# Mutating an antibody Fv against a UPF0175 family protein

The target is a bacterial UPF0175 family protein: MPLKKIELSFPSEVLEMLATTYQDNADVIKEAAVLELYREGKISSGKAAEMLGMDRFEFIKYAGKKGIPFIRITPEELEEEVRLLEKI

The starting Fv, numbered sequentially along each chain, is: VH: EVKLEESGGGLVQPGGSMKLSCAASGFTFSQSEMDWVRQSPEKGLEWVAEIYPKKLLRATNYAESVKGRFTISRDDSRSVVYLQMNNLKPEDTGIYYCTGDSQTYWGQGTTLTVSS VL: DIVLTQSPASLAVSLGQRATISCRASESVILDGVSLLNWFQQKAGQPPKFLIYAASNLLSGVPARFSGSGSGTDFSLIIHPVEEDDTAVYFCQQVKSITDTFGGGTKLEIK

In silico complex, binder last:
Amino acid sequence: MPLKKIELSFPSEVLEMLATTYQDNADVIKEAAVLELYREGKISSGKAAEMLGMDRFEFIKYAGKKGIPFIRITPEELEEEVRLLEKI
Amino acid sequence: EVKLEESGGGLVQPGGSMKLSCAASGFTFSQSEMDWVRQSPEKGLEWVAEIYPKKLLRATNYAESVKGRFTISRDDSRSVVYLQMNNLKPEDTGIYYCTGDSQTYWGQGTTLTVSS
Amino acid sequence: DIVLTQSPASLAVSLGQRATISCRASESVILDGVSLLNWFQQKAGQPPKFLIYAASNLLSGVPARFSGSGSGTDFSLIIHPVEEDDTAVYFCQQVKSITDTFGGGTKLEIK
Repeated sequence: MPLKKIELSFPSEVLEMLATTYQDNADVIKEAAVLELYREGKISSGKAAEMLGMDRFEFIKYAGKKGIPFIRITPEELEEEVRLLEKI
Repeated sequence: EVKLEESGGGLVQPGGSMKLSCAASGFTFSQSEMDWVRQSPEKGLEWVAEIYPKKLLRATNYAESVKGRFTISRDDSRSVVYLQMNNLKPEDTGIYYCTGDSQTYWGQGTTLTVSS
Repeated sequence: DIVLTQSPASLAVSLGQRATISCRASESVILDGVSLLNWFQQKAGQPPKFLIYAASNLLSGVPARFSGSGSGTDFSLIIHPVEEDDTAVYFCQQVKSITDTFGGGTKLEIK
């Protein structure tokens, strides 16, 4: 996965609220971004896990415990819901 | 060789406090989820607490039965995980296992007895 | 809490035969298409040993005679062919809820 770096500026008191070091701040911001992309359905659990350096099973467990229950409907599940709705 | 060595168990009266320690070696402790799991004849296996690595902000979760009384923490420089246990109850009696790498590795356990 | 009910509580199986251990969850343990259900083995006097994660994936070093199946609420651990070394108590575990929970265990004896 190609990597790019960006520089962000925050008020110093905001950085102190996030974490104790600049590397800690980067970890906080990276996790928040990845979890938000996953919550929005913009990336899969597999992609989110890769970005955080985690196994996919561990990521799904972690995200679920953080209260980010994303229910993804498979094509098969969606077809089943359509069939049920077409009943009337 | 992976090793997890628990210590700090013993006999304590109800309402007392105890701190367990678990020294880890043989795996990348700082990148690993660590847990405490206890076992008793009456309740079987019970997950107690977990703490995630620094890259996941050392997030913690607790079983409802211990929330507010127990605190899990880690010292990555010493590769040690701790369980501070306060306001102990007889139902907290059991063998306490330290686990690493999402319960892949288990110690031999340390026994806690909470009794008058 | 999600309650896991294992059956049977104990079984005795002849050497070389098949053992089937069931685990039923009080509610679905699926999140993002993955069953968050694990299996552990505990031999007398030892801590539990992690065998299977996500219903059917064997951990490294676990013999191929162990397998897991099921999804959602109904799961099975299958040992075939059983060997004397398989005498143990087997536990299922769910990790979907904040409080992880274990089944009550199934004792397997080899005749």

All structures and binding outcomes here come from computation, and none has been measured.

## Design 1

What does heavy Y52->R/heavy S102->G/light Y53->F do to the starting design?

It is predicted to bind far worse. In the parent, heavy Y52 lies against target Y62, heavy S102 hydrogen-bonds to target E58, and light Y53 rests on target F57. The mutant cannot be placed reliably, and no single mutation can be blamed.

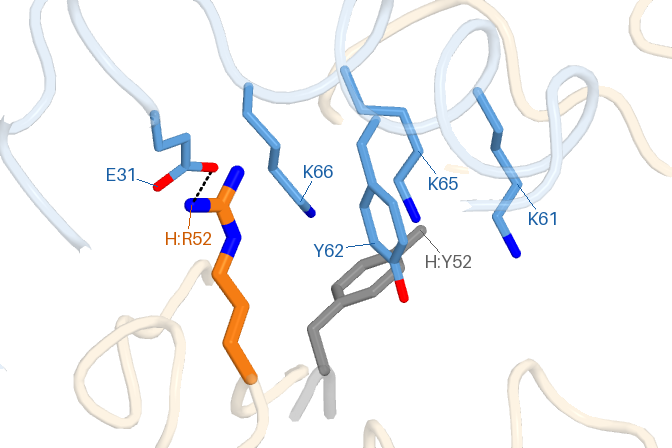
Heavy Y52->R near target K61, Y62 and K65, with the old side chain gray, the new one orange and target residues blue. In every panel, a dashed line is a polar contact in that particular model; the discussion ignores those that don't recur across predictions.

## Design 2

How does heavy S102->G/light Y53->H compare with the parent?

Predicted affinity falls. Histidine still touches target F57, but glycine has no hydroxyl to bond with target E58. That loss may matter, although the mutations come together and other contacts also shift.

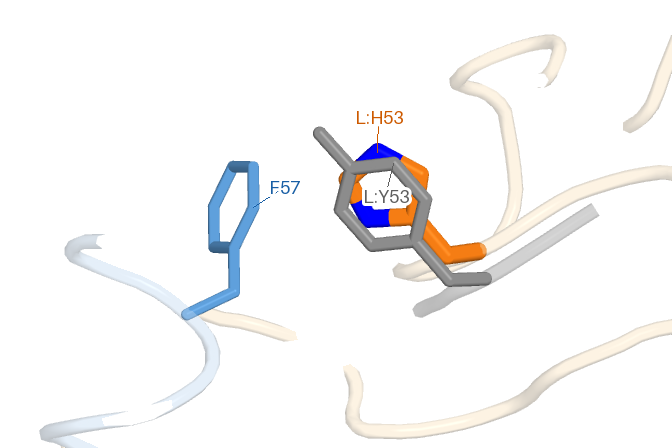
Light Y53->H beside target F57.

## Design 3

What follows from light V95->M, in CDR-L3?

The ranking is essentially unchanged, and the parent stays. Methionine meets target F57 and K61 as valine does, suggesting room for a longer nonpolar side chain. New contacts elsewhere, including a salt bridge from heavy E50 to target K61, bring no clear gain.

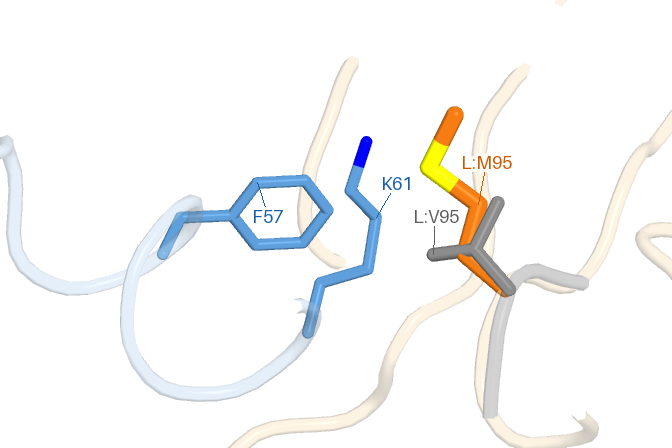
Light V95->M with target F57 and K61.

## Design 4

How does heavy E33->W/heavy K55->R fare?

It ranks much lower, with no dependable pose. In the parent, E33 in CDR-H1 pairs with target K61, and K55 in CDR-H2 hydrogen-bonds to the backbone of target G53. Either larger replacement might fit poorly, but their effects cannot be separated.

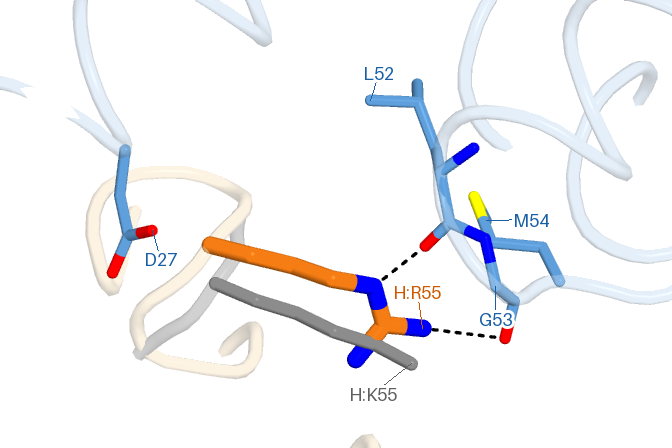
Heavy K55->R near target L52, G53 and M54.

## Design 5

What is the effect of heavy Y52->K/light D32->G?

The modelled interaction gets much weaker, and the binding geometry becomes uncertain. Lysine removes the ring that meets target Y62. Glycine removes the CDR-L1 carboxylate from a residue that hydrogen-bonds to target S45 and touches target I60. Either loss could contribute.

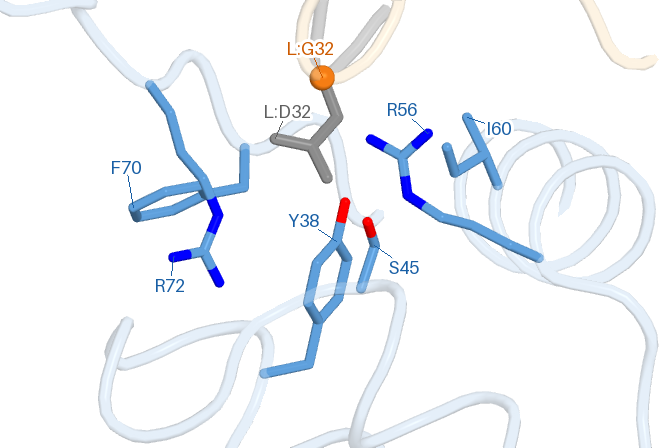
Light D32->G, overlaid on the parent's pose, with target S45, R56 and I60.

## Design 6

What happens with light V34->S, also in CDR-L1?

This mutation is predicted to weaken binding. Valine covers target F57 and I60, whereas serine leaves them and hydrogen-bonds to target R56. The polar bond apparently does not repay the lost hydrophobic contact.

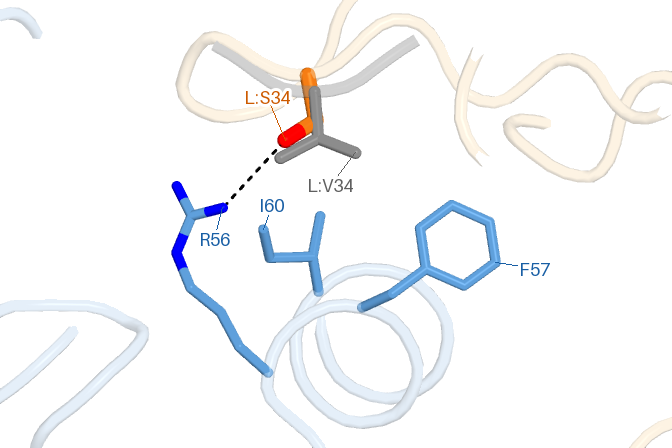
Light V34->S among target R56, F57 and I60.

## Design 7

And light L36->R, two positions along?

Predicted affinity falls sharply, and no trustworthy pose emerges. The parent's leucine sits against target F57 and I60. Arginine probably suits this patch poorly because burying a charge among nonpolar groups is costly.

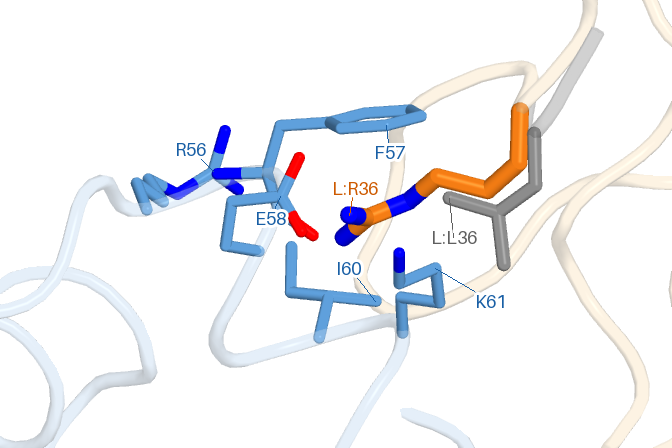
Light L36->R, overlaid on the parent's pose, near target F57, I60 and K61.

## Design 8

Where does light A54->M/light V95->N rank?

It ranks far lower and has no reliable placement. Both original residues touch target F57. Methionine may crowd the alanine's spot in CDR-L2, or asparagine may be too polar for position 95, which tolerates methionine. The pair leaves this unresolved.

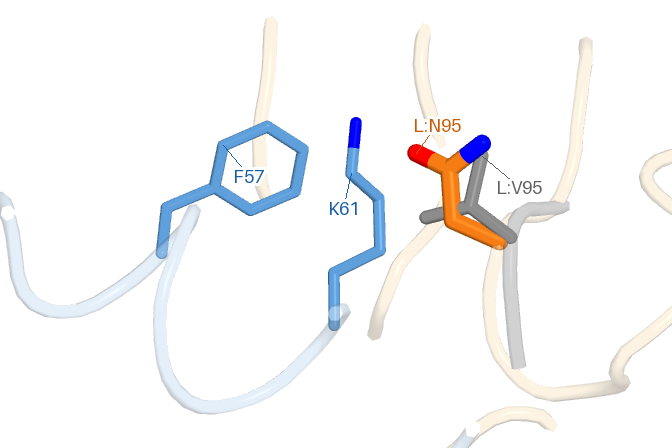
Light V95->N beside target F57 and K61.

## Design 9

What comes of heavy L57->R/heavy A59->G/light L36->N?

The design is predicted to bind much worse, and its pose is unresolved. In the parent, heavy L57 lies along target D27, V28 and E31, while heavy A59 only grazes target Y62. Light L36 again turns polar beside target F57 and I60, a plausible cause given design 7, though not one isolated here.

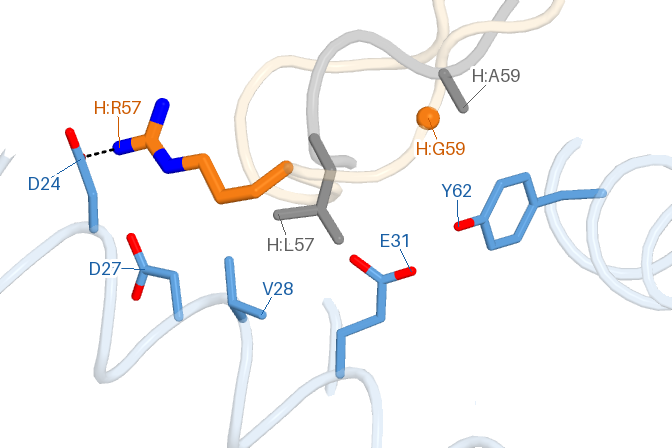
Heavy L57->R/heavy A59->G near target D27, V28, E31 and Y62.

## Design 10

How does the Fv respond to heavy Y52->F/light V34->R/light D100->Y?

The modelled interaction gets far weaker, leaving no credible pose. Phenylalanine keeps a ring for target Y62. However, arginine puts a charge where valine meets target F57 and I60, and tyrosine cannot form D100's salt bridge with target K65. These are reasonable suspects, but none is tested alone.

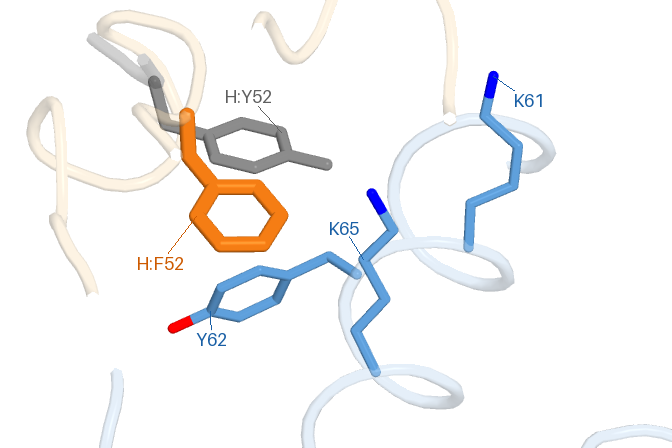
Heavy Y52->F with target K61, Y62 and K65.

## Design 11

What does light Y53->R, a framework mutation, do?

It is predicted to strengthen binding, and this design becomes the parent. Arginine keeps the contact with target F57 and adds a salt bridge to target D55. Its long side chain can lie along the ring while its charged tip reaches the acid, which likely explains the gain.

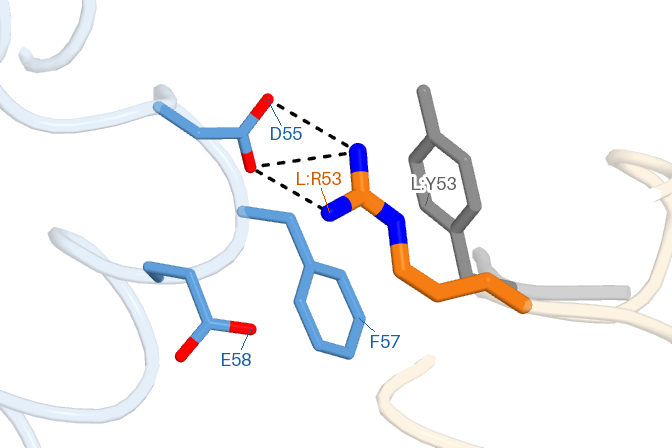
Light Y53->R with target D55 and F57.

## Design 12

With light R53 in place, what is the effect of heavy Y52->W/light D100->E?

Predicted affinity rises, and both mutations are carried forward. Tyrosine touches target Y62, but the broader tryptophan also reaches target M54, E58 and K61. Glutamate, longer than aspartate, keeps the salt bridge to target K65 and adds one to target K61. Both look useful, though neither can take sole credit.

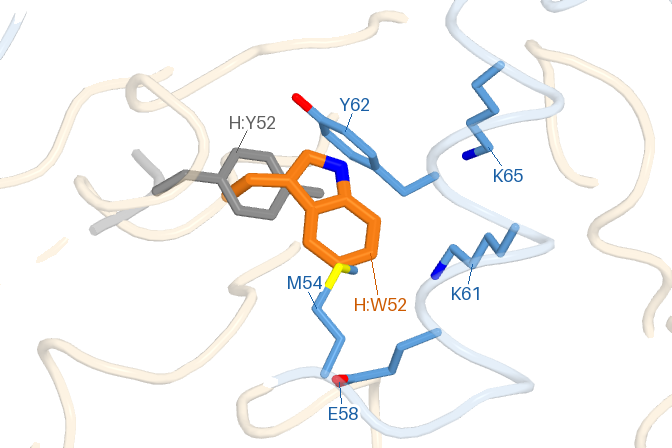
Heavy Y52->W among target M54, E58, K61 and Y62.

## Design 13

What does the charge reversal light D32->R do?

The design ranks lower, so the parent is kept. In this parent, aspartate hydrogen-bonds to target Y38 and S45, forms a salt bridge with target R56 and touches target I60. Arginine stays against Y38 but otherwise turns to target F70 and E81. Its salt bridge with E81 seems a poor trade for the original network.

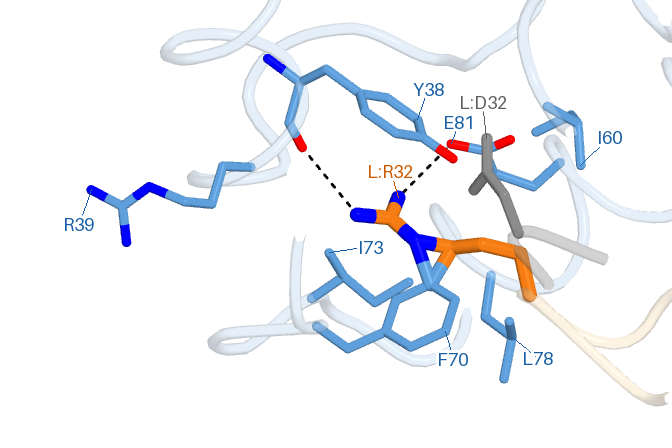
Light D32->R near target Y38, F70 and E81.

## Design 14

How does heavy E50->W/light L36->W compare with the parent?

It is predicted to bind far worse, and its position on the target is uncertain. Tryptophan cannot replace heavy E50's salt bridges to target K61 and K65. At light 36 it is hydrophobic but may be too bulky beside target F57 and I60. Either could account for the result.

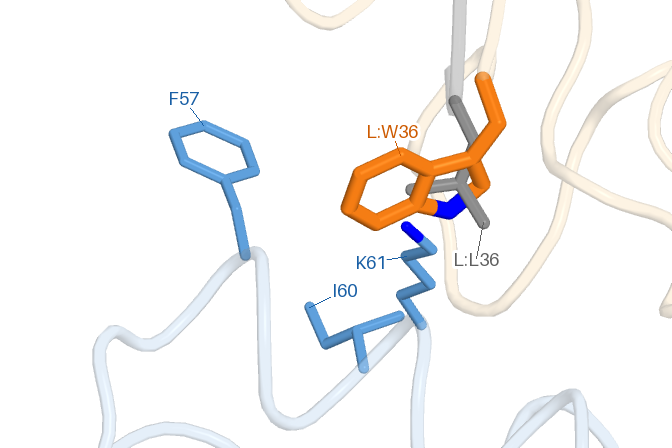
Light L36->W near target F57, I60 and K61.

## Design 15

What results from heavy E33->R/heavy L57->S/light L31->Q?

The modelled interaction gets stronger, and all three mutations are kept. Heavy 33 trades its salt bridge to target K61 for one to target E58, while lying against K61 despite their like charges. Light Q31 touches target I60 as leucine does. Heavy S57 gives up leucine's packing with target D27 and V28, only brushing V28 and E31, and heavy K54 loses its salt bridge to D27.

The new pairing with E58 may help, particularly as heavy E50 and light E100 already engage K61. The contacts do not establish which mutation drives the gain.

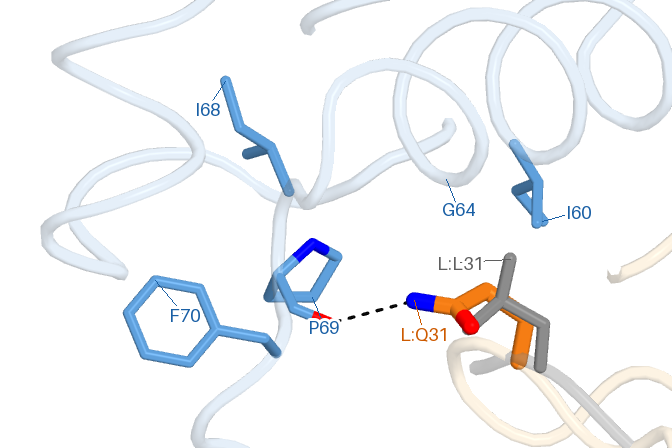
Light L31->Q near target I60, I68 and P69.

## The final Fv and the target's preferences

Design 15 is the best overall, ranking far higher than the start with a confidently predicted interface. It carries heavy E33->R/Y52->W/L57->S and light L31->Q/Y53->R/D100->E.

Its sequence is: VH: EVKLEESGGGLVQPGGSMKLSCAASGFTFSQSRMDWVRQSPEKGLEWVAEIWPKKLSRATNYAESVKGRFTISRDDSRSVVYLQMNNLKPEDTGIYYCTGDSQTYWGQGTTLTVSS VL: DIVLTQSPASLAVSLGQRATISCRASESVIQDGVSLLNWFQQKAGQPPKFLIRAASNLLSGVPARFSGSGSGTDFSLIIHPVEEDDTAVYFCQQVKSITETFGGGTKLEIK

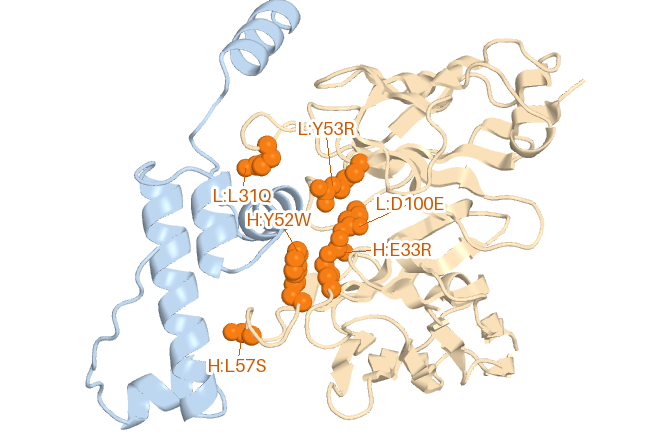
The final complex, with the target pale blue, the Fv pale orange and side chains that differ from the start as orange spheres.

The predictions favor modestly sized nonpolar side chains around target F57 and I60, supplied by light V34, L36, A54 and V95, with methionine tolerated at 95. At the edge of this patch they favor arginine at light 53, which spans target F57 and D55. At light 32, near target S45, they prefer aspartate to arginine.

The top-ranked design meets target K61 and K65 with acids at heavy 50 and light 100, and target E58 with heavy R33 and the hydroxyl of heavy S102. Heavy W52 and L56 cover target M54 and Y62, while heavy K55 bonds to the backbone of target G53. Support for these choices is less direct, since none is varied alone. Packing against target D27 and V28 appears dispensable in this combination.

The clearest things to avoid, according to the predictions, are serine at light 34, arginine at light 36 and charge reversal at light 32. A new polar contact seems most useful when it preserves the packing already there.